Shaping a small helical binder for ATP synthase subunit delta

How does a small protein cover a patch of hydrophobic side chains when charged groups lie right beside it? Burying the nonpolar surface is favorable, but taking water away from a charge is costly unless a partner replaces it. That was the problem posed by a mostly helical site on ATP synthase subunit delta from Gammaproteobacteria.

The target sequence was: MSEFTTAARPYAKAAFEVAQAESKQAEWSDALQFIDAVVCNDEFAAVIDNPAMGAEAKGDILLSICADKISDTQKNFIKVMAENSRLMLMPEIVVLFEALRAAAENTVEAIATAAYALSDAQVQSMTDALKKKLGCEVTLSTEVDSSLIGGVIIRAGDLVIDGSTKAKIESLTQAVGH

The starting design, a 74-residue minibinder, was: HNNSSALRAARREKAFVKAIQFRFKRGKDFKDDDEIRKFLKKQYGEDLSDEDIEEALKLFHRLKKVKEEILAKQ

Backbone model:
Amino acid sequence: MSEFTTAARPYAKAAFEVAQAESKQAEWSDALQFIDAVVCNDEFAAVIDNPAMGAEAKGDILLSICADKISDTQKNFIKVMAENSRLMLMPEIVVLFEALRAAAENTVEAIATAAYALSDAQVQSMTDALKKKLGCEVTLSTEVDSSLIGGVIIRAGDLVIDGSTKAKIESLTQAVGH
Amino acid sequence: HNNSSALRAARREKAFVKAIQFRFKRGKDFKDDDEIRKFLKKQYGEDLSDEDIEEALKLFHRLKKVKEEILAKQ
Repeated sequence: MSEFTTAARPYAKAAFEVAQAESKQAEWSDALQFIDAVVCNDEFAAVIDNPAMGAEAKGDILLSICADKISDTQKNFIKVMAENSRLMLMPEIVVLFEALRAAAENTVEAIATAAYALSDAQVQSMTDALKKKLGCEVTLSTEVDSSLIGGVIIRAGDLVIDGSTKAKIESLTQAVGH
Repeated sequence: HNNSSALRAARREKAFVKAIQFRFKRGKDFKDDDEIRKFLKKQYGEDLSDEDIEEALKLFHRLKKVKEEILAKQ
């Protein structure tokens, strides 16, 4: 992992969190790619390669090129990056942002295990809740495990949500057994 | 080690940034180089020599070319 990648990760995460909150991941991707194209342009680099030029001025110059192609929140992102002298991280930020997009757009397969068969309405309700919790599309399949007293156990990759009555009794037994 | 060279660079940066900020504030491009010159002379003539203004114009045109090149590739 390069030093640039490590330094870029907080900015890529912050940009993705804003993009996700706005539901504008594709628009943010387009904006970041445009900004990256400007930053990586040799003539732009030559213009801002000036020891007398302050960080804010470099950001203002970049904004002057990008402003009609980007949103107000994206303009603020450029300002923060410029103020912290991080404009050169744009190539790594784009790579990391696209990786975050790809991970979020993947469908997550989940399994719900209950003591009895779940109705179609119950399955849909849990699927919708998992979509909101995980921030992605979810495919939910169900299993019956008659050893459960009640409740549901949900497994999605490494995530386990154990809402079964059996697990609640076991948790109390472990706490008392100390 | 020439402070005069650093001061001229700072003046060119100031002029360039001010022209950029003015264009951005009014929401449309300058008509031509003469409009930019008039703006810089009117607003900052005490701070900027004619040479500083011409160097700021060169920087402005270099950035306009950058934008045009990138848009042409989309």

The binder met the target with its first and third helices. Each trial altered the best design so far, called the parent, and was compared with it. All structures and all gains or losses in binding were computed by a model, and none was measured.

Trial 1 made the changes L59M/L71E in the binder's third helix. L59 only grazed target V47, while L71 rested against target F34. The result was a large predicted gain, and this design became the parent. M59 now sat firmly against V47, and E71 formed a salt bridge with target K69, despite lying near the negative charge of target D68. A longer reach at 59 and a new charge pair at 71 could each have helped, but their contributions could not be separated.

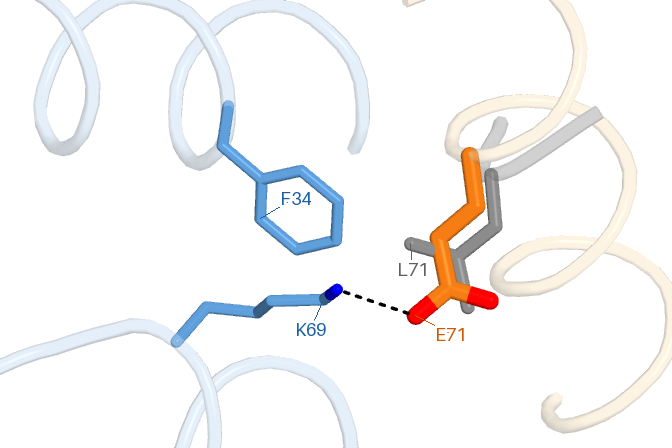
L71E is shown near target F34 and K69, with the old side chain gray, the new one orange and target residues blue. Throughout, dashed lines are the polar contacts of just the one model drawn; the discussion ignores those that don't recur across predictions.

Trial 2 was L63I/K67R. Binder L63 nestled among target F44, V47, I61 and I65, and binder K67 touched I65 and paired with target D68. The calculation strongly disfavored the variant. Isoleucine kept V47 and I65 but lost F44 and I61. Arginine kept the salt bridge, reached target F34 and hydrogen-bonded to the backbone of I65, but brought its positive charge close to target K69. Poorer filling of the patch, charge repulsion or both may have been responsible.

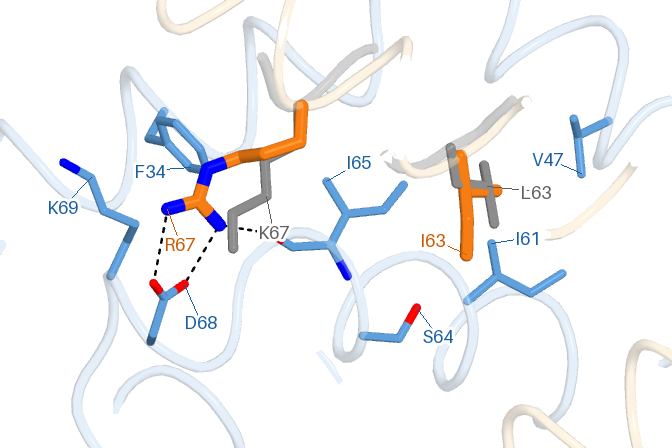
L63I and K67R are shown with target F34, V47, I61, S64, I65, D68 and K69.

Trial 3 introduced K25A/I70V. K25, in the binder's first helix, had no lasting contact with the target, whereas I70 lay against target F34, A37 and V38. This gave a predicted gain, and both changes joined the parent. Valine kept the same partners, while binder V66 gained contact with target F44, binder E69 a hydrogen bond to target N41, and binder E71 contact with F34. Perhaps the smaller side chain let the helix settle closer, although K25A may also have contributed.

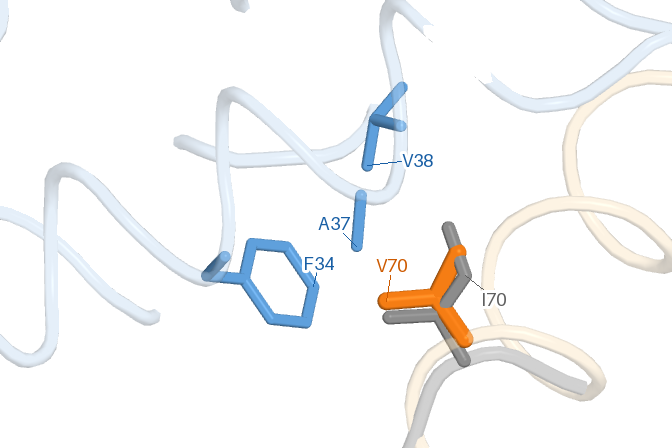
I70V is shown beside target F34, A37 and V38.

Trial 4 made Q43E/E54D in the binder's second and third helices, where neither residue steadily touched the target. Predicted binding was essentially unchanged, and the parent stayed. The replacements found no partners either, which probably explained the indifference.

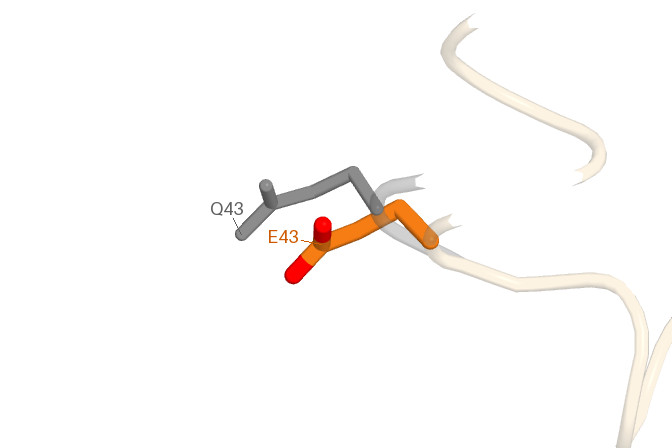
Binder Q43E is shown, with no target residue close enough to draw.

Trial 5 was V17Y/M59Y. Binder V17 touched target A57 and D60, and M59 leaned on target V47. A large predicted loss followed. Y17 kept its neighbors and added a hydrogen bond to D60, but Y59 made no steady contact, and binder E13 lost its hold on target G54 and A57. The rigid ring at 59 may have fitted poorly, or the one at 17 may have displaced the first helix.

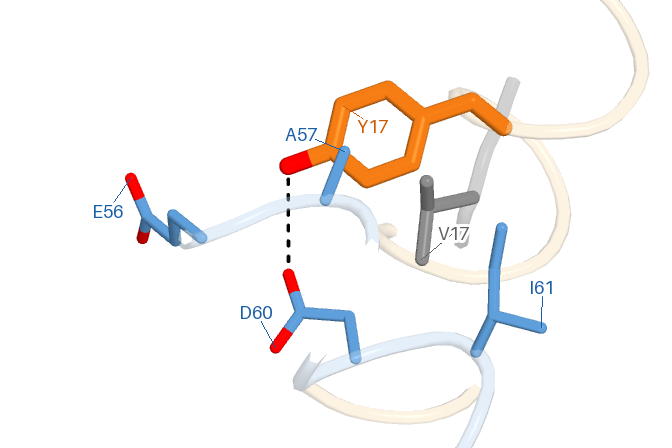
V17Y is shown with target E56, A57, D60 and I61.

Trial 6 combined G27A/M59A. Binder G27 had no regular target partner, while M59 had V47. The pair was heavily disfavored by the calculation. A27 remained out of contact, A59 scarcely reached V47, and binder V17 lost touch with target D60. Alanine was probably too short at 59, though replacing a glycine can also strain a backbone.

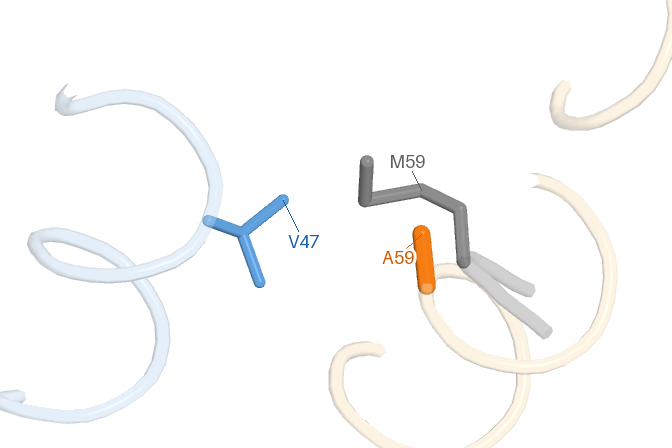
M59A is shown next to target V47.

In trial 7, M59Q/K67R replaced the methionine on target V47 and the lysine that met target I65 and D68. The predicted loss was large. Glutamine, similar in length to methionine but polar at its tip, only brushed V47. Arginine again approached target K69, and binder E71 and Q74 both came away from target F34. Weaker hydrophobic contact and crowding by arginine were both plausible causes.

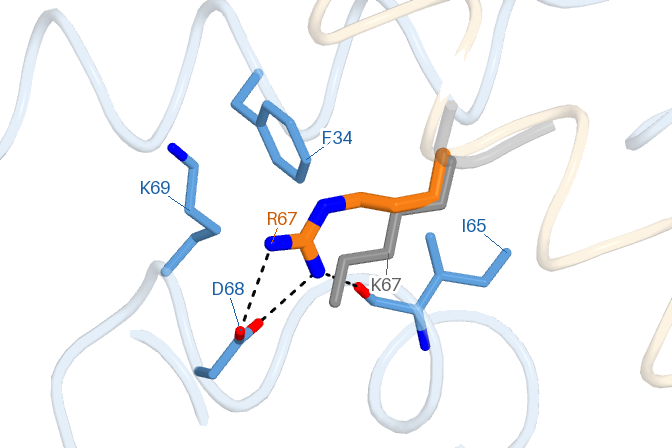
K67R is shown among target F34, I65, D68 and K69.

Trial 8, K18A/E35A, removed charges from the binder's first and second helices, at positions without steady target contacts. The calculation had no real preference, so the parent was retained. Neither alanine engaged the target, suggesting that these positions mattered little to the interface.

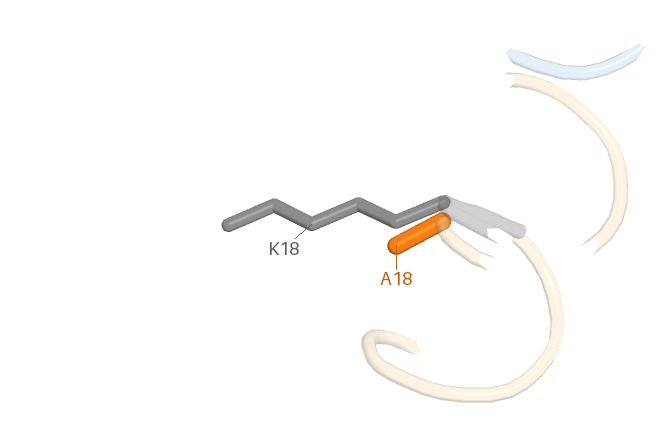
K18A is shown, with no target residue near enough to appear.

Trial 9 made E68D/K73R in the binder's third helix, where neither side chain held a target partner. Predicted binding stayed about level, and the changes were not kept. The new residues also made no lasting contacts. Binder Q74 slipped off target F34, so that contact was apparently dispensable.

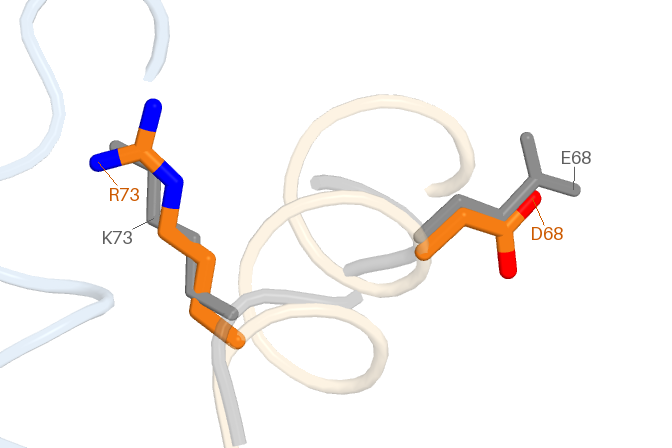
Binder E68D and K73R are shown, with no target residue within drawing distance.

Trial 10 changed the binder's amino terminus with H1Q/N2H. Neither original residue consistently met the target. There was no appreciable predicted gain or loss, and the parent stood. The replacements were likewise unengaged, presumably because this end lay outside the interface.

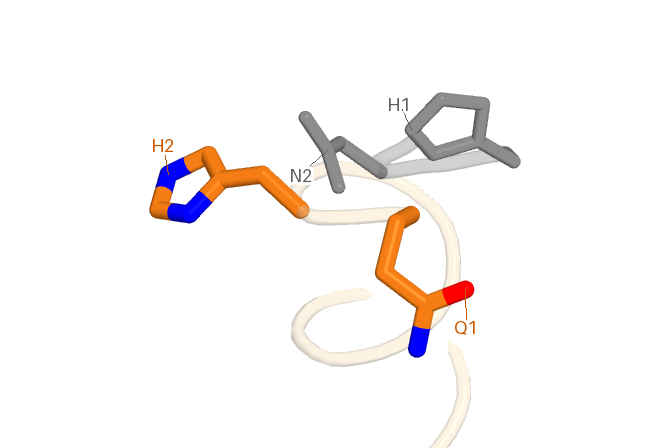
H1Q and N2H are shown, with no target residue close by.

Trial 11 was F24M/E71D. Binder F24 rested on target S64, and E71 touched target F34 and K69, forming a salt bridge with the latter. The calculation returned a large loss. Methionine hardly met S64. Aspartate preserved the salt bridge but gave up the close packing with F34 and K69. This suggested that glutamate's length mattered as well as its charge, although the missing ring at 24 could also explain the result.

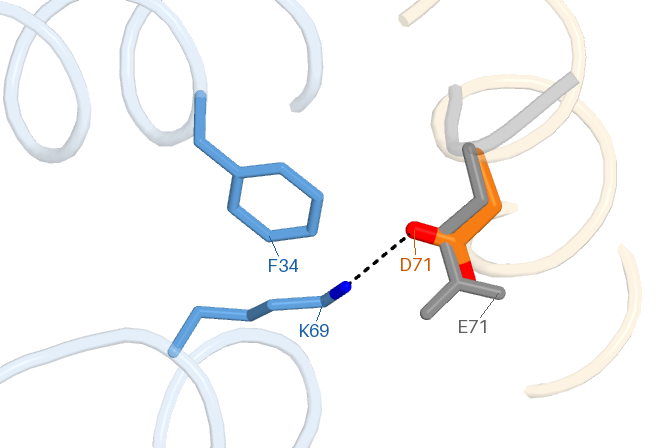
E71D is shown with target F34 and K69.

Trial 12 introduced E69K/E71N. Binder E69 hydrogen-bonded to target N41, while E71 engaged target F34 and K69. This variant was strongly disfavored by the calculation. Both new side chains merely skimmed those partners, the hydrogen bond and salt bridge were gone, and contacts along the first helix shifted. Losing the two polar links was a likely cause.

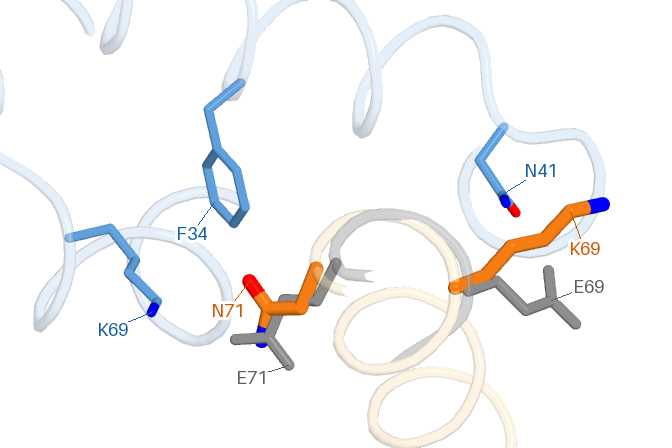
Binder E69K and E71N are shown with target F34, N41 and K69.

Trial 13 paired E13K/K67R. Binder E13 touched target A57 and hydrogen-bonded to the backbone of target G54, and K67 met target I65 and D68. The outcome was a large predicted loss. K13 switched to target A52, while R67 again sat near target K69 and binder E71 lost its packing. Arginine at 67 had now appeared in three strongly disfavored variants despite its extra contacts, which made it suspect, but it was never tested alone.

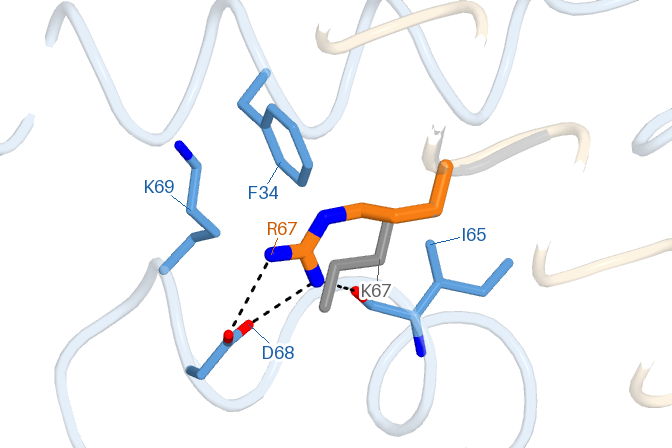
K67R is shown alongside target F34, I65, D68 and K69.

Trial 14 made F24I/L63D. Binder F24 lay on target S64, and L63 among target V47, I61 and I65. The calculation disfavored it by a wide margin. The binder adopted a different pose, with I24 against target A14, V18, W28 and F77, and D63 paired with target R86. The cost of burying a charge in the original hydrophobic patch probably drove the move.

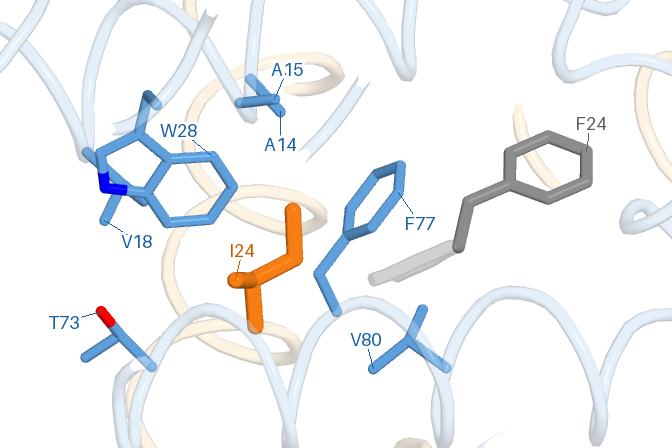
F24I is shown with the old binder laid onto the new pose, amid target residues including A14, V18, W28 and F77.

Trial 15 was L63E/E71F, replacing the leucine that contacted target V47, I61 and I65 and the glutamate that met target F34 and K69. It produced a large predicted loss. The model could not place the binder reliably, so no new contacts could explain the result. A charge facing the hydrophobic patch and the removal of a salt bridge were reasonable guesses.

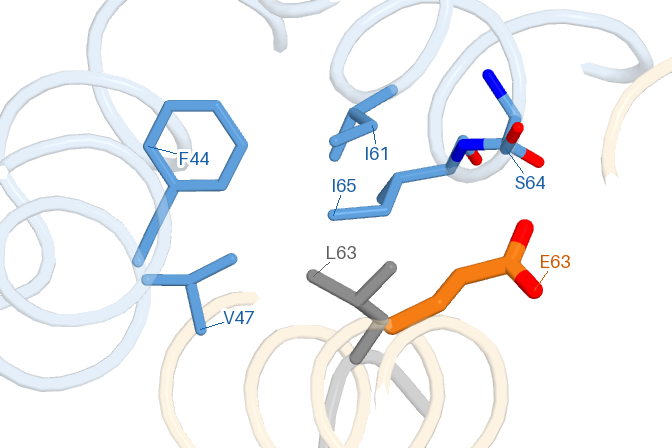
L63E is shown with the variant laid onto the parent's pose, near target F44, V47, I61, S64 and I65.

The best design overall came from trial 3 and carried K25A/L59M/I70V/L71E. It showed a large predicted gain over the start, with a confidently modelled interface.

Its sequence was: HNNSSALRAARREKAFVKAIQFRFARGKDFKDDDEIRKFLKKQYGEDLSDEDIEEALKMFHRLKKVKEEVEAKQ

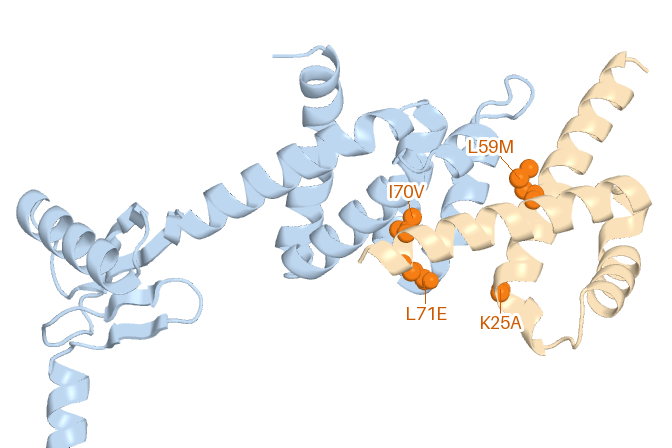
The final complex is shown with the target pale blue, the binder pale orange and side chains that differ from the start as orange spheres.

So what did this target want? The predictions favored a hydrophobic stripe along the binder's third helix: flexible methionine at 59 for target V47, leucine at 63 for V47, I61 and I65, and compact valines at 66 and 70 for the surface around target F44 and F34. Polar partners bordered that stripe, with binder R62, K67, E69 and E71 meeting target E43, D68, N41 and K69, respectively. On the first helix, binder E13, V17, Q21 and F24 covered the target from G54 to S64. Binder positions 21, 62 and 66 were never varied, and every change came in a pair, so individual preferences remained inferences.

The calculation disfavored variants with an acid or isoleucine at binder position 63, a tiny, polar or aromatic residue at 59, or arginine at 67, as well as those that gave up glutamate at 71. Changes confined to positions away from the interface made little predicted difference. Overall, the predictions favored nonpolar side chains sized to fit the patch, edged by charged ones long enough to reach their partners.